The starting design is a 66-residue minibinder modelled against a fungal cutinase, an enzyme that breaks down the plant polyester cutin.

Target sequence: MLSQIITFLALTGVATAAPNPRATKCTSYTIINTRGTGEIQGPSAGFRTMNSQITSQLPGGKIYNTVYPAGYDQNSASGTQDIIREVKSVLASNPSECFILEGYSQGAAATVNALSQLTGSAGDAVKGVFLIGDPLHRSGLACNVDNNGGTTTRNVNGLEVLAGGSVPQNWISRTLDVCIFGDGVCDTTHGYGINAQHLMYPNDAATQKLGTTFVVKQLSG

Starting binder sequence: MELTKEQEERVKELMEKIPDFKNIMEYLEKQMKLAEERGESVDELRLQYDHTIESFREFLYKKVSQ

Co-folded model of the target and the binder:
């Protein structure tokens, strides 16, 4: 009697069609933001305005600040592992949670390097990736935009492109890799290093608006 | 934990010659000046300024110790 009822409930649950991704929006989500070199442990200034706008528009949001040194040695490996751990840990408690990954500078490199390790249900749960000042910015990728959503930085390389990974092909359609023209970390053709352009993102209204619009779209199905 | 006098002198020399550190410090100083002109708080920027100095000194101490 009781086992047959449980079996019928499980079958009725399985019989419902998988949600149509275009018709389904996230009701609970975590933004994992990974800060840049030298920023204090906590939220990155690069996403402060956009994250406030996102969470004001979309209920059910939480913000996780990746725990890692963000040191001047540019070793972001522990940041990459903390991103992966957070996604998997939250999914263990709430399998329907959605994620947005945000990375600034060294935090962008940490985020890019996490993508190939986020597979299966962990990968499917990440609905968008938003990167600013990415040292792993790779020329020619369709996710490459300038701060106005244009193409002035489509075909430039970041500082670390020869030594590191890149946004994997299967992640491009859900990623924006934002590079301000002449930002010497992501655009070594028109600038070099941590220059004025690299430091603009926190106070650049165009970048913040682009990020808000993109993330809201990715979470809304 | 403590550096020799030679190592401390090397750290000071490196701090002055590293463009990224100089550029970050100049940016933060500019942002604090703008906030003051607008009558806005500089408390968060001041914390970031002090943290940048500490973080960069720690990096340089490790580098000269190797």
């Amino acid at each position: 009697m009781l086992s047959q009822i449980i079996t019928f409930l499980a079958l009725t649950g399985v019989a419902t069609a998988a949600p149509n991704p275009r018709a389904t929006k996230c009701t609970s989500y975590t933004i994992i933001n990974t800060r840049g070199t030298g920023e204090i442990q906590g939220p990155s200034a690069g996403f402060r305005t956009m994250n406030s706008q996102i969470t004001s528009q979309l209920p059910g949001g939480k913000i996780y600040n990746t725990v890692y040194p963000a040191g001047y040695d540019q070793n972001s490996a522990s940041g990459t592992q903390d991103i992966i751990r957070e996604v998997k840990s939250v999914l263990a408690s709430n399998p329907s949670e959605c994620f947005i990954l945000e990375g600034y500078s060294q935090g962008a490199a940490a985020t890019v390097n996490a993508l190939s390790q986020l597979t299966g249900s962990a990968g499917d749960a990440v609905k968008g990736v938003f990167l600013i000042g990415d040292p792993l910015h790779r020329s020619g990728l369709a996710c490459n935009v300038d701060n106005n959503g244009g193409t002035t930085t489509r075909n430039v390389n970041g500082l670390e492109v020869l030594a590191g990974g890149s946004v994997p092909q299967n992640w491009i359609s859900r990623t924006l890799d934002v590079c301000i023209f002449g930002d010497g970390v992501c655009d070594t053709t028109h600038g070099y290093g941590i220059n004025a352009q690299h430091l603009m993102y926190p106070n650049d209204a165009a970048t913040q608006k682009l990020g808000t619009t993109f993330v809201v779209k990715q979470l809304s199905g | 934990m403590e550096l020799t006098k030679e190592q401390e002198e090397r750290v000071k020399e490196l701090m002055e010659k590293i463009p990224d550190f100089k550029n970050i410090m100049e940016y933060l100083e500019k942002q604090m000046k703008l906030a003051e002109e607008r009558g806005e708080s500089v408390d968060e920027l001041r914390l970031q300024y002090d943290h940048t100095i500490e973080s960069f000194r720690e990096f340089l101490y490790k580098k000269v110790s190797q």

Every structure and outcome described here is computed rather than measured, so real binding may differ.

The binder lays its second and third helices across a site made mostly of target loops. Helix 2 meets the target's Tyr72, Ile194, Leu199 and Asn203, while helix 3 meets its Gly38, Ile40, Arg48, Tyr72 and Asp73. Each step edits the incumbent, the best design so far, and an edit is carried forward only if it improves the prediction.

Step 1 is F56V, in helix 3, where the binder's Phe56 rests against the target's Tyr72. Does predicted binding survive F56V intact?

Result: No, it weakens. The variant cannot be placed reliably on the target. Valine is still hydrophobic, but it probably lacks the reach and broad face with which phenylalanine meets the tyrosine ring.

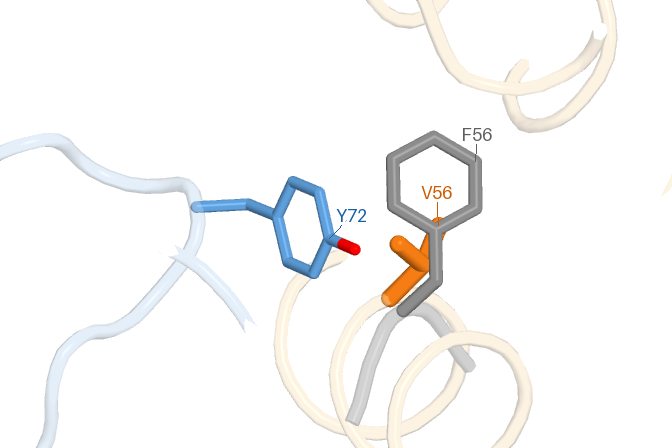
F56V overlaid on the incumbent's pose beside target Tyr72, with the old side chain gray, the new one orange and target residues blue. In every panel, a dashed line is a polar contact in that particular model; the text follows the consensus of the predictions, so the two can differ.

Step 2 is Y27N, in helix 2. The binder's Tyr27 lies against target Leu199 and hydrogen-bonds to target Asn203. Is Y27N bad news for predicted binding?

Result: Yes, very bad news. No dependable binding arrangement emerges. Asparagine can form hydrogen bonds, but is likely too short to cover the leucine and reach Asn203.

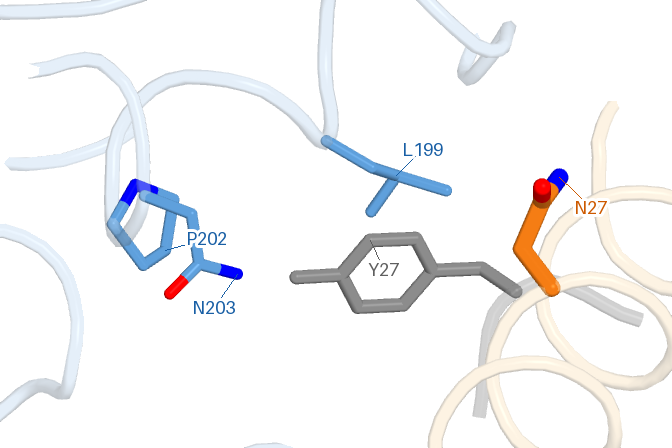
Y27N overlaid on the incumbent's pose, with target Leu199, Pro202 and Asn203.

Step 3 is I24E. The binder's Ile24, in helix 2, nestles among the target's Tyr72, Ile194 and Leu199. Is the variant expected to bind less or more avidly than the incumbent?

Result: Far less avidly. Its contacts are uncertain, but burying a negative charge among these largely nonpolar side chains would probably cost glutamate its surrounding water with little in return.

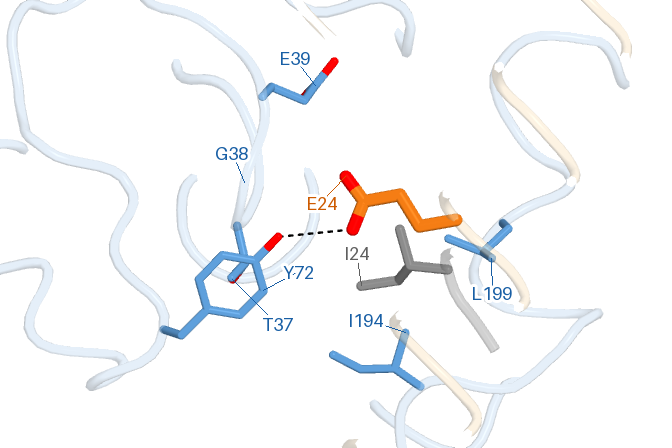
I24E with nearby target residues, including Tyr72, Ile194 and Leu199.

Step 4 is Q48S. From helix 3, the binder's Gln48 hydrogen-bonds to the target backbone at Gly38 and Ile40. True or false: Q48S would outperform the incumbent in predicted binding.

Result: False, it falls far short. The modelled complex is unreliable. Serine is polar too, but presumably cannot span the distance to that loop.

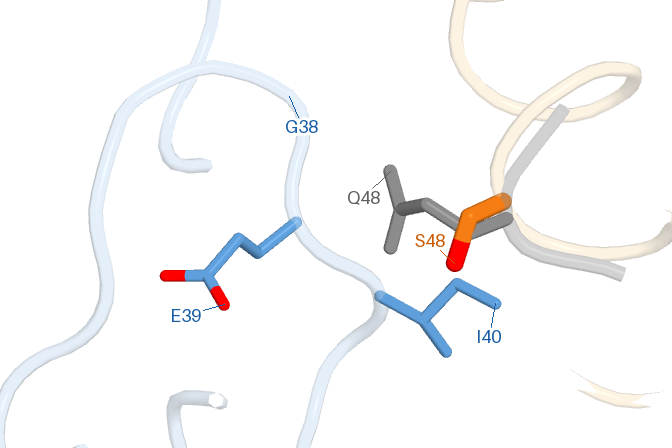
Q48S overlaid on the incumbent's pose, with target Gly38, Glu39 and Ile40.

Step 5 is N23K, in helix 2, where the binder's Asn23 hydrogen-bonds to the backbone of target Ile194. Is the variant predicted to bind more strongly?

Result: No, it appears to bind much more weakly, and its position on the target is unclear. A compact amide may fit this stretch of backbone in a way that long, charged lysine cannot.

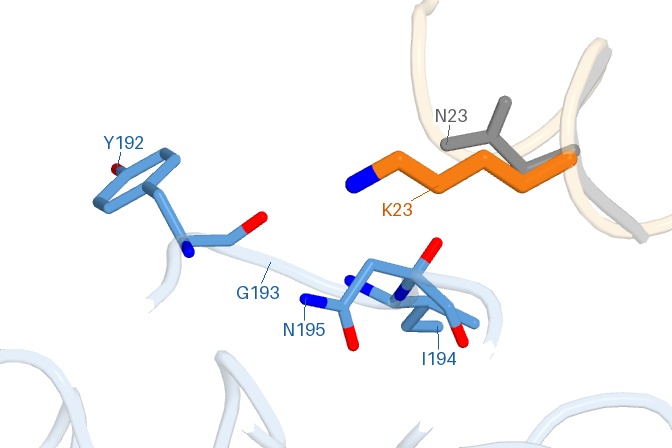
N23K overlaid on the incumbent's pose, with target Tyr192, Gly193, Ile194 and Asn195.

Step 6 is I24T, returning to the binder isoleucine that touches target Tyr72, Ile194 and Leu199. Does modelled binding come through I24T intact?

Result: No, it weakens sharply, leaving no trustworthy view of the contacts. Threonine branches like isoleucine but is smaller and more polar, which suggests that this patch needs nonpolar bulk.

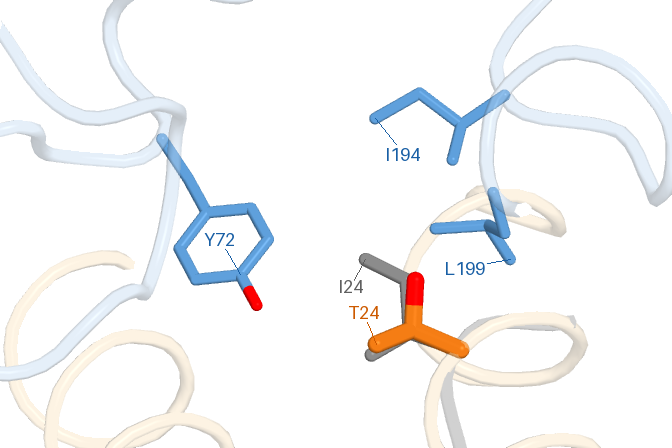
I24T overlaid on the incumbent's pose, with target Tyr72, Ile194 and Leu199.

Step 7 is H51L. The binder's His51, in helix 3, leans on target Ile40. Does H51L spell trouble for predicted binding?

Result: Yes, serious trouble. The variant finds no convincing placement. Leucine would seem a natural partner for isoleucine, so the original contact does not explain the loss, though histidine's flat shape or polarity may matter.

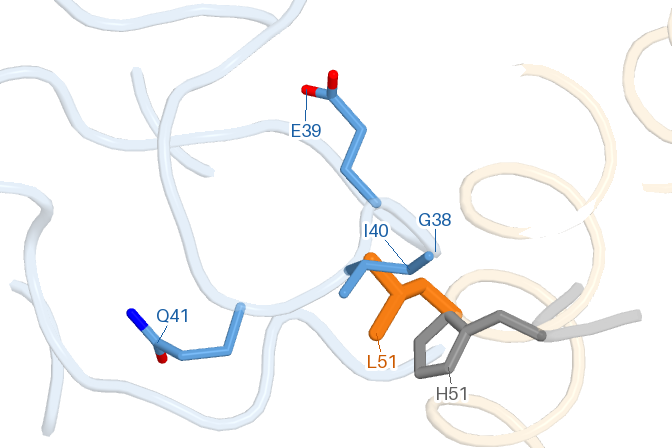
H51L overlaid on the incumbent's pose, with target Gly38, Glu39, Ile40 and Gln41.

Step 8 is I24R, which puts arginine where the binder's isoleucine meets target Tyr72, Ile194 and Leu199. Should we expect less or more avid binding than the incumbent's?

Result: Much less avid, with no reliable fit predicted. Glutamate, threonine and arginine all fare poorly here, consistent with a snug hydrophobic site that disfavors polar groups whatever their charge.

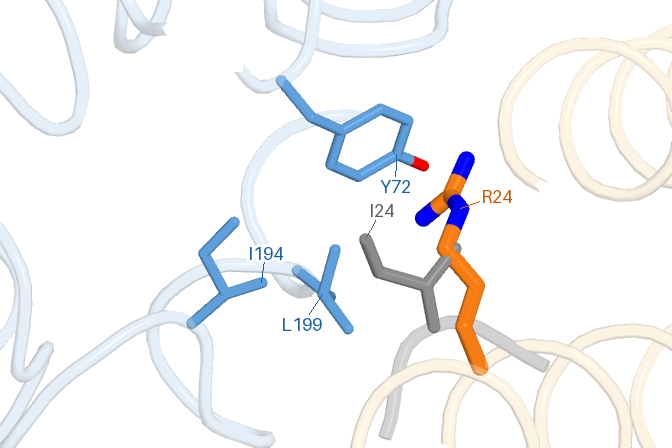
I24R overlaid on the incumbent's pose, with target Tyr72, Ile194 and Leu199.

Step 9 is I18S. Ile18 sits in a binder loop and makes no consistent contact with the target. True or false: I18S would beat the incumbent in predicted binding.

Result: True, by a wide margin, and this variant becomes the incumbent. Ser18 has no lasting contact with the target either, so contacts do not explain the gain. Perhaps a small polar residue better suits the loop leading into helix 2.

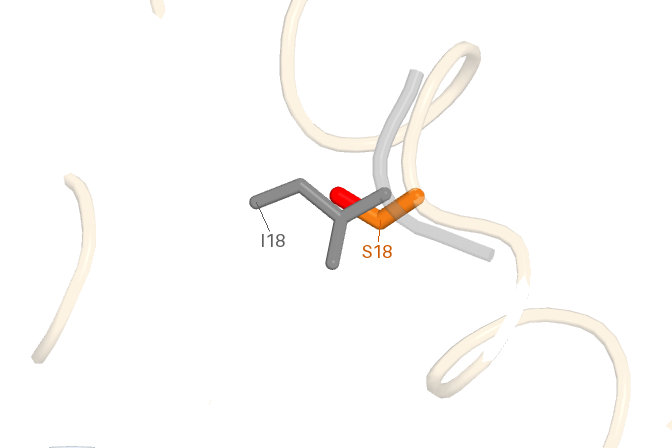
I18S, with no target residue close enough to be drawn.

Step 10 adds T52H to the design carrying I18S. The binder's Thr52, in helix 3, only grazes target Gly38 and Tyr72. Is stronger binding predicted?

Result: Yes, it appears stronger, and I18S/T52H becomes the incumbent. His52 presses against Gly38 and hydrogen-bonds both to its backbone and to Tyr72. The binder's Phe21 and Ser55 now settle against Tyr72, and its Ile24 regains that contact, while its Gln48 gives up the bond to Gly38. The longer polar side chain probably bridges two target loops that threonine could hardly reach.

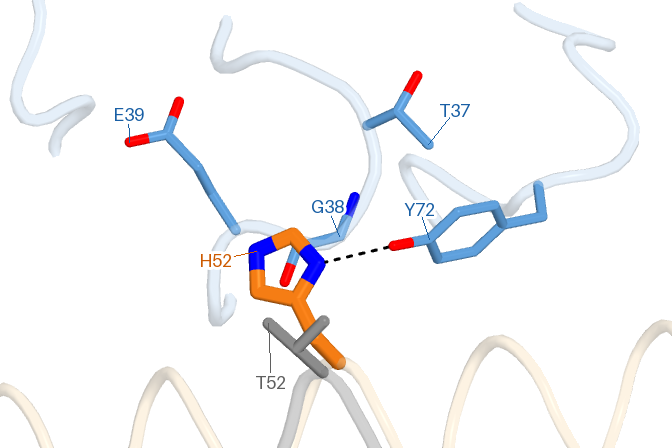
T52H with target Thr37, Gly38, Glu39 and Tyr72.

Step 11 is F59Y. The binder's Phe59, in helix 3, lies against target Tyr72 and Asp73. Does predicted binding survive the added hydroxyl?

Result: Yes, essentially intact, but without a gain the edit is not kept. Tyr59 touches the same residues, suggesting that the ring does the work and the hydroxyl adds little.

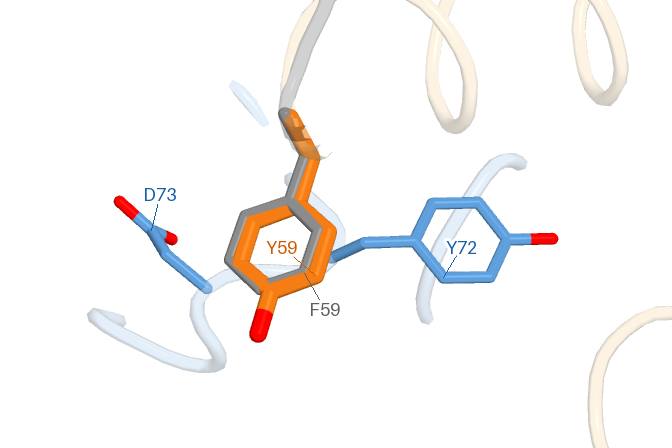
F59Y with target Tyr72 and Asp73.

Step 12 is Y27I, replacing the binder tyrosine that covers target Leu199 and hydrogen-bonds to target Asn203. Is this bad news for modelled binding?

Result: Yes, the loss is large. Ile27 still touches Leu199 but offers no hydrogen bond to Asn203, and the binder's Gln31 loses its own bond to that residue. Hydrophobic contact alone seems insufficient here.

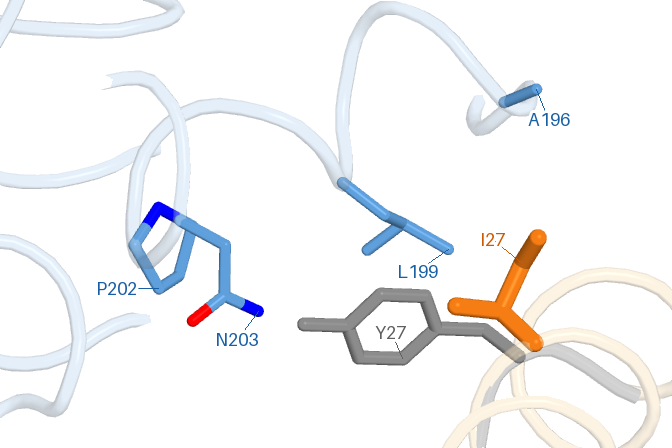
Y27I with target Ala196, Leu199, Pro202 and Asn203.

Step 13 is H52Q. The binder's His52 links the target's Gly38 backbone and Tyr72 through hydrogen bonds. Is the variant predicted to bind less or more avidly than the incumbent?

Result: About equally avidly, so histidine stays. Gln52 still rests on Gly38 and bonds to Tyr72, but its backbone partner becomes target Thr37. The binder's Gln48 recovers its bond to Gly38, while its Phe21 loses its hold on Tyr72. Either polar side chain apparently has the length to bridge these loops.

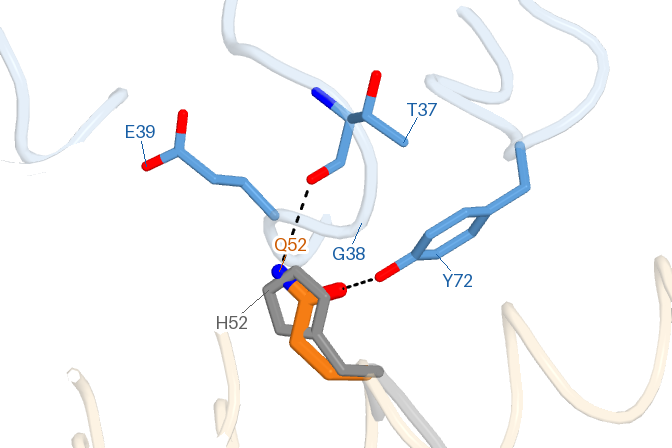
H52Q with target Thr37, Gly38, Glu39 and Tyr72.

Step 14 is E44P. In helix 3, the binder's Glu44 forms a salt bridge with target Arg48. True or false: E44P would outperform the incumbent in computed binding.

Result: False, the two roughly tie, and the incumbent stands. Pro44 makes no regular contact with the target, so the salt bridge seems dispensable. Proline often disrupts helices, but may be tolerated here because it sits near the start of one.

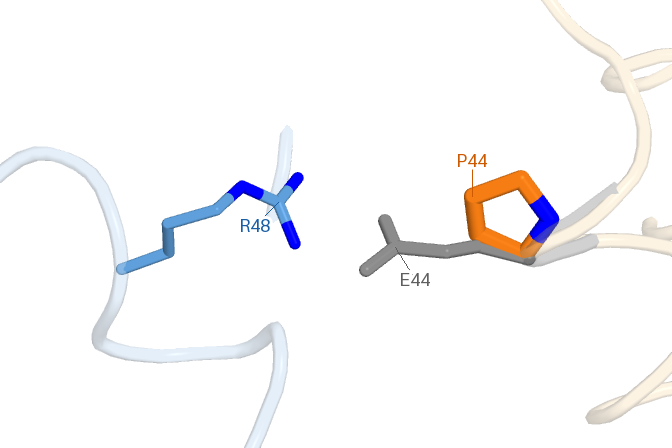
E44P with target Arg48.

Step 15 is F21V, in helix 2, where the binder's Phe21 sits against target Tyr72. Is the variant predicted to bind more tightly?

Result: No, it appears to bind more weakly. Val21 only brushes Tyr72, and a new hydrogen bond from binder His51 to the target's Gly38 backbone does not make up the difference. As at binder position 56, valine is probably too short to replace the ring.

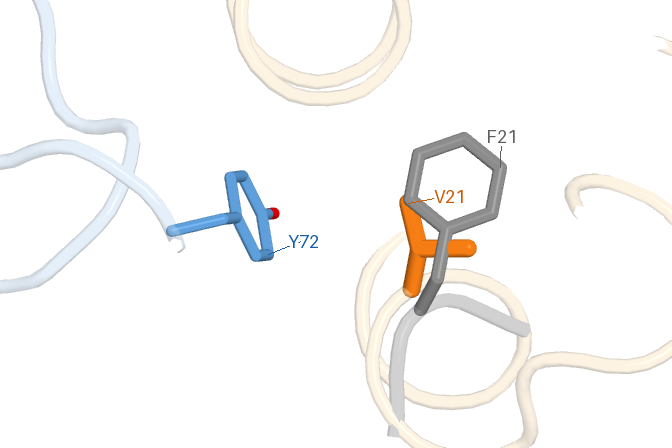
F21V with target Tyr72.

Step 16 is L47E. The binder's Leu47, in helix 3, makes only glancing contact with target Ile40. Does predicted binding hold up under L47E?

Result: Yes, it is about unchanged, and the edit is not carried forward. Glu47 skims Ile40 just as lightly. This position probably lies at the rim of the interface, where a charge can stay in water.

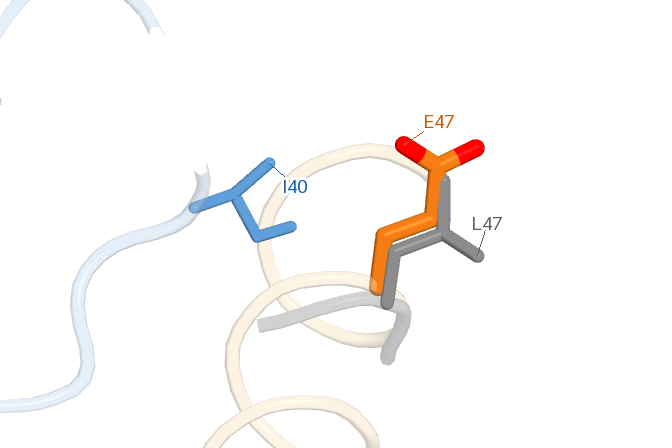
L47E with target Ile40.

Step 17 is Y27R, again at the binder tyrosine that contacts target Leu199 and Asn203. Is arginine bad news for predicted binding?

Result: Yes, it brings a steep drop. Arg27 lies along Leu199 and hydrogen-bonds to its backbone, but lacks the bond to Asn203. Together with the asparagine and isoleucine variants, this suggests that tyrosine's value lies in combining a broad ring with a well-placed hydroxyl.

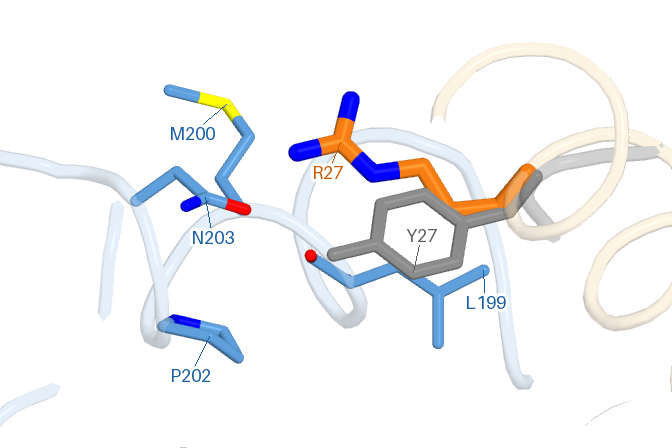
Y27R with target Leu199, Met200, Pro202 and Asn203.

The best design overall is I18S/T52H, which is predicted to bind far better than the starting design.

Final binder sequence: MELTKEQEERVKELMEKSPDFKNIMEYLEKQMKLAEERGESVDELRLQYDHHIESFREFLYKKVSQ

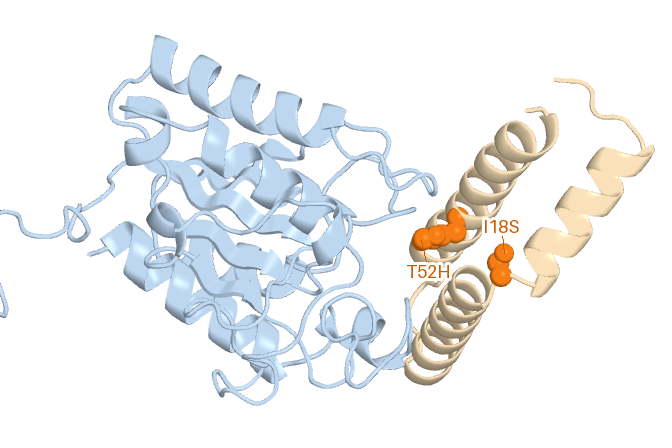
The whole final complex, with the target pale blue, the binder pale orange and the side chains changed by I18S/T52H as orange spheres.

The predictions favor a binder that surrounds the target's Tyr72 with large nonpolar side chains. On the binder, that means phenylalanine rather than valine at positions 21 and 56, with either phenylalanine or tyrosine at 59. Isoleucine suits position 24, which also meets target Ile194, and polar or charged residues are best avoided there. Tyrosine is preferred at 27, where it reaches both Leu199 and Asn203 of the target.

They also favor polar side chains sized to reach the target's loop backbones: binder Asn23 for target Ile194, binder Gln48 for target Ile40, and histidine or glutamine at 52 to link the target's Gly38 loop with Tyr72. Lysine at 23 and serine at 48 are strongly disfavored. Histidine is much preferred to leucine at 51, and serine to isoleucine at loop position 18, although the contacts explain neither preference. Binder positions 44 and 47 look more forgiving, each accepting a very different side chain with little change in predicted binding.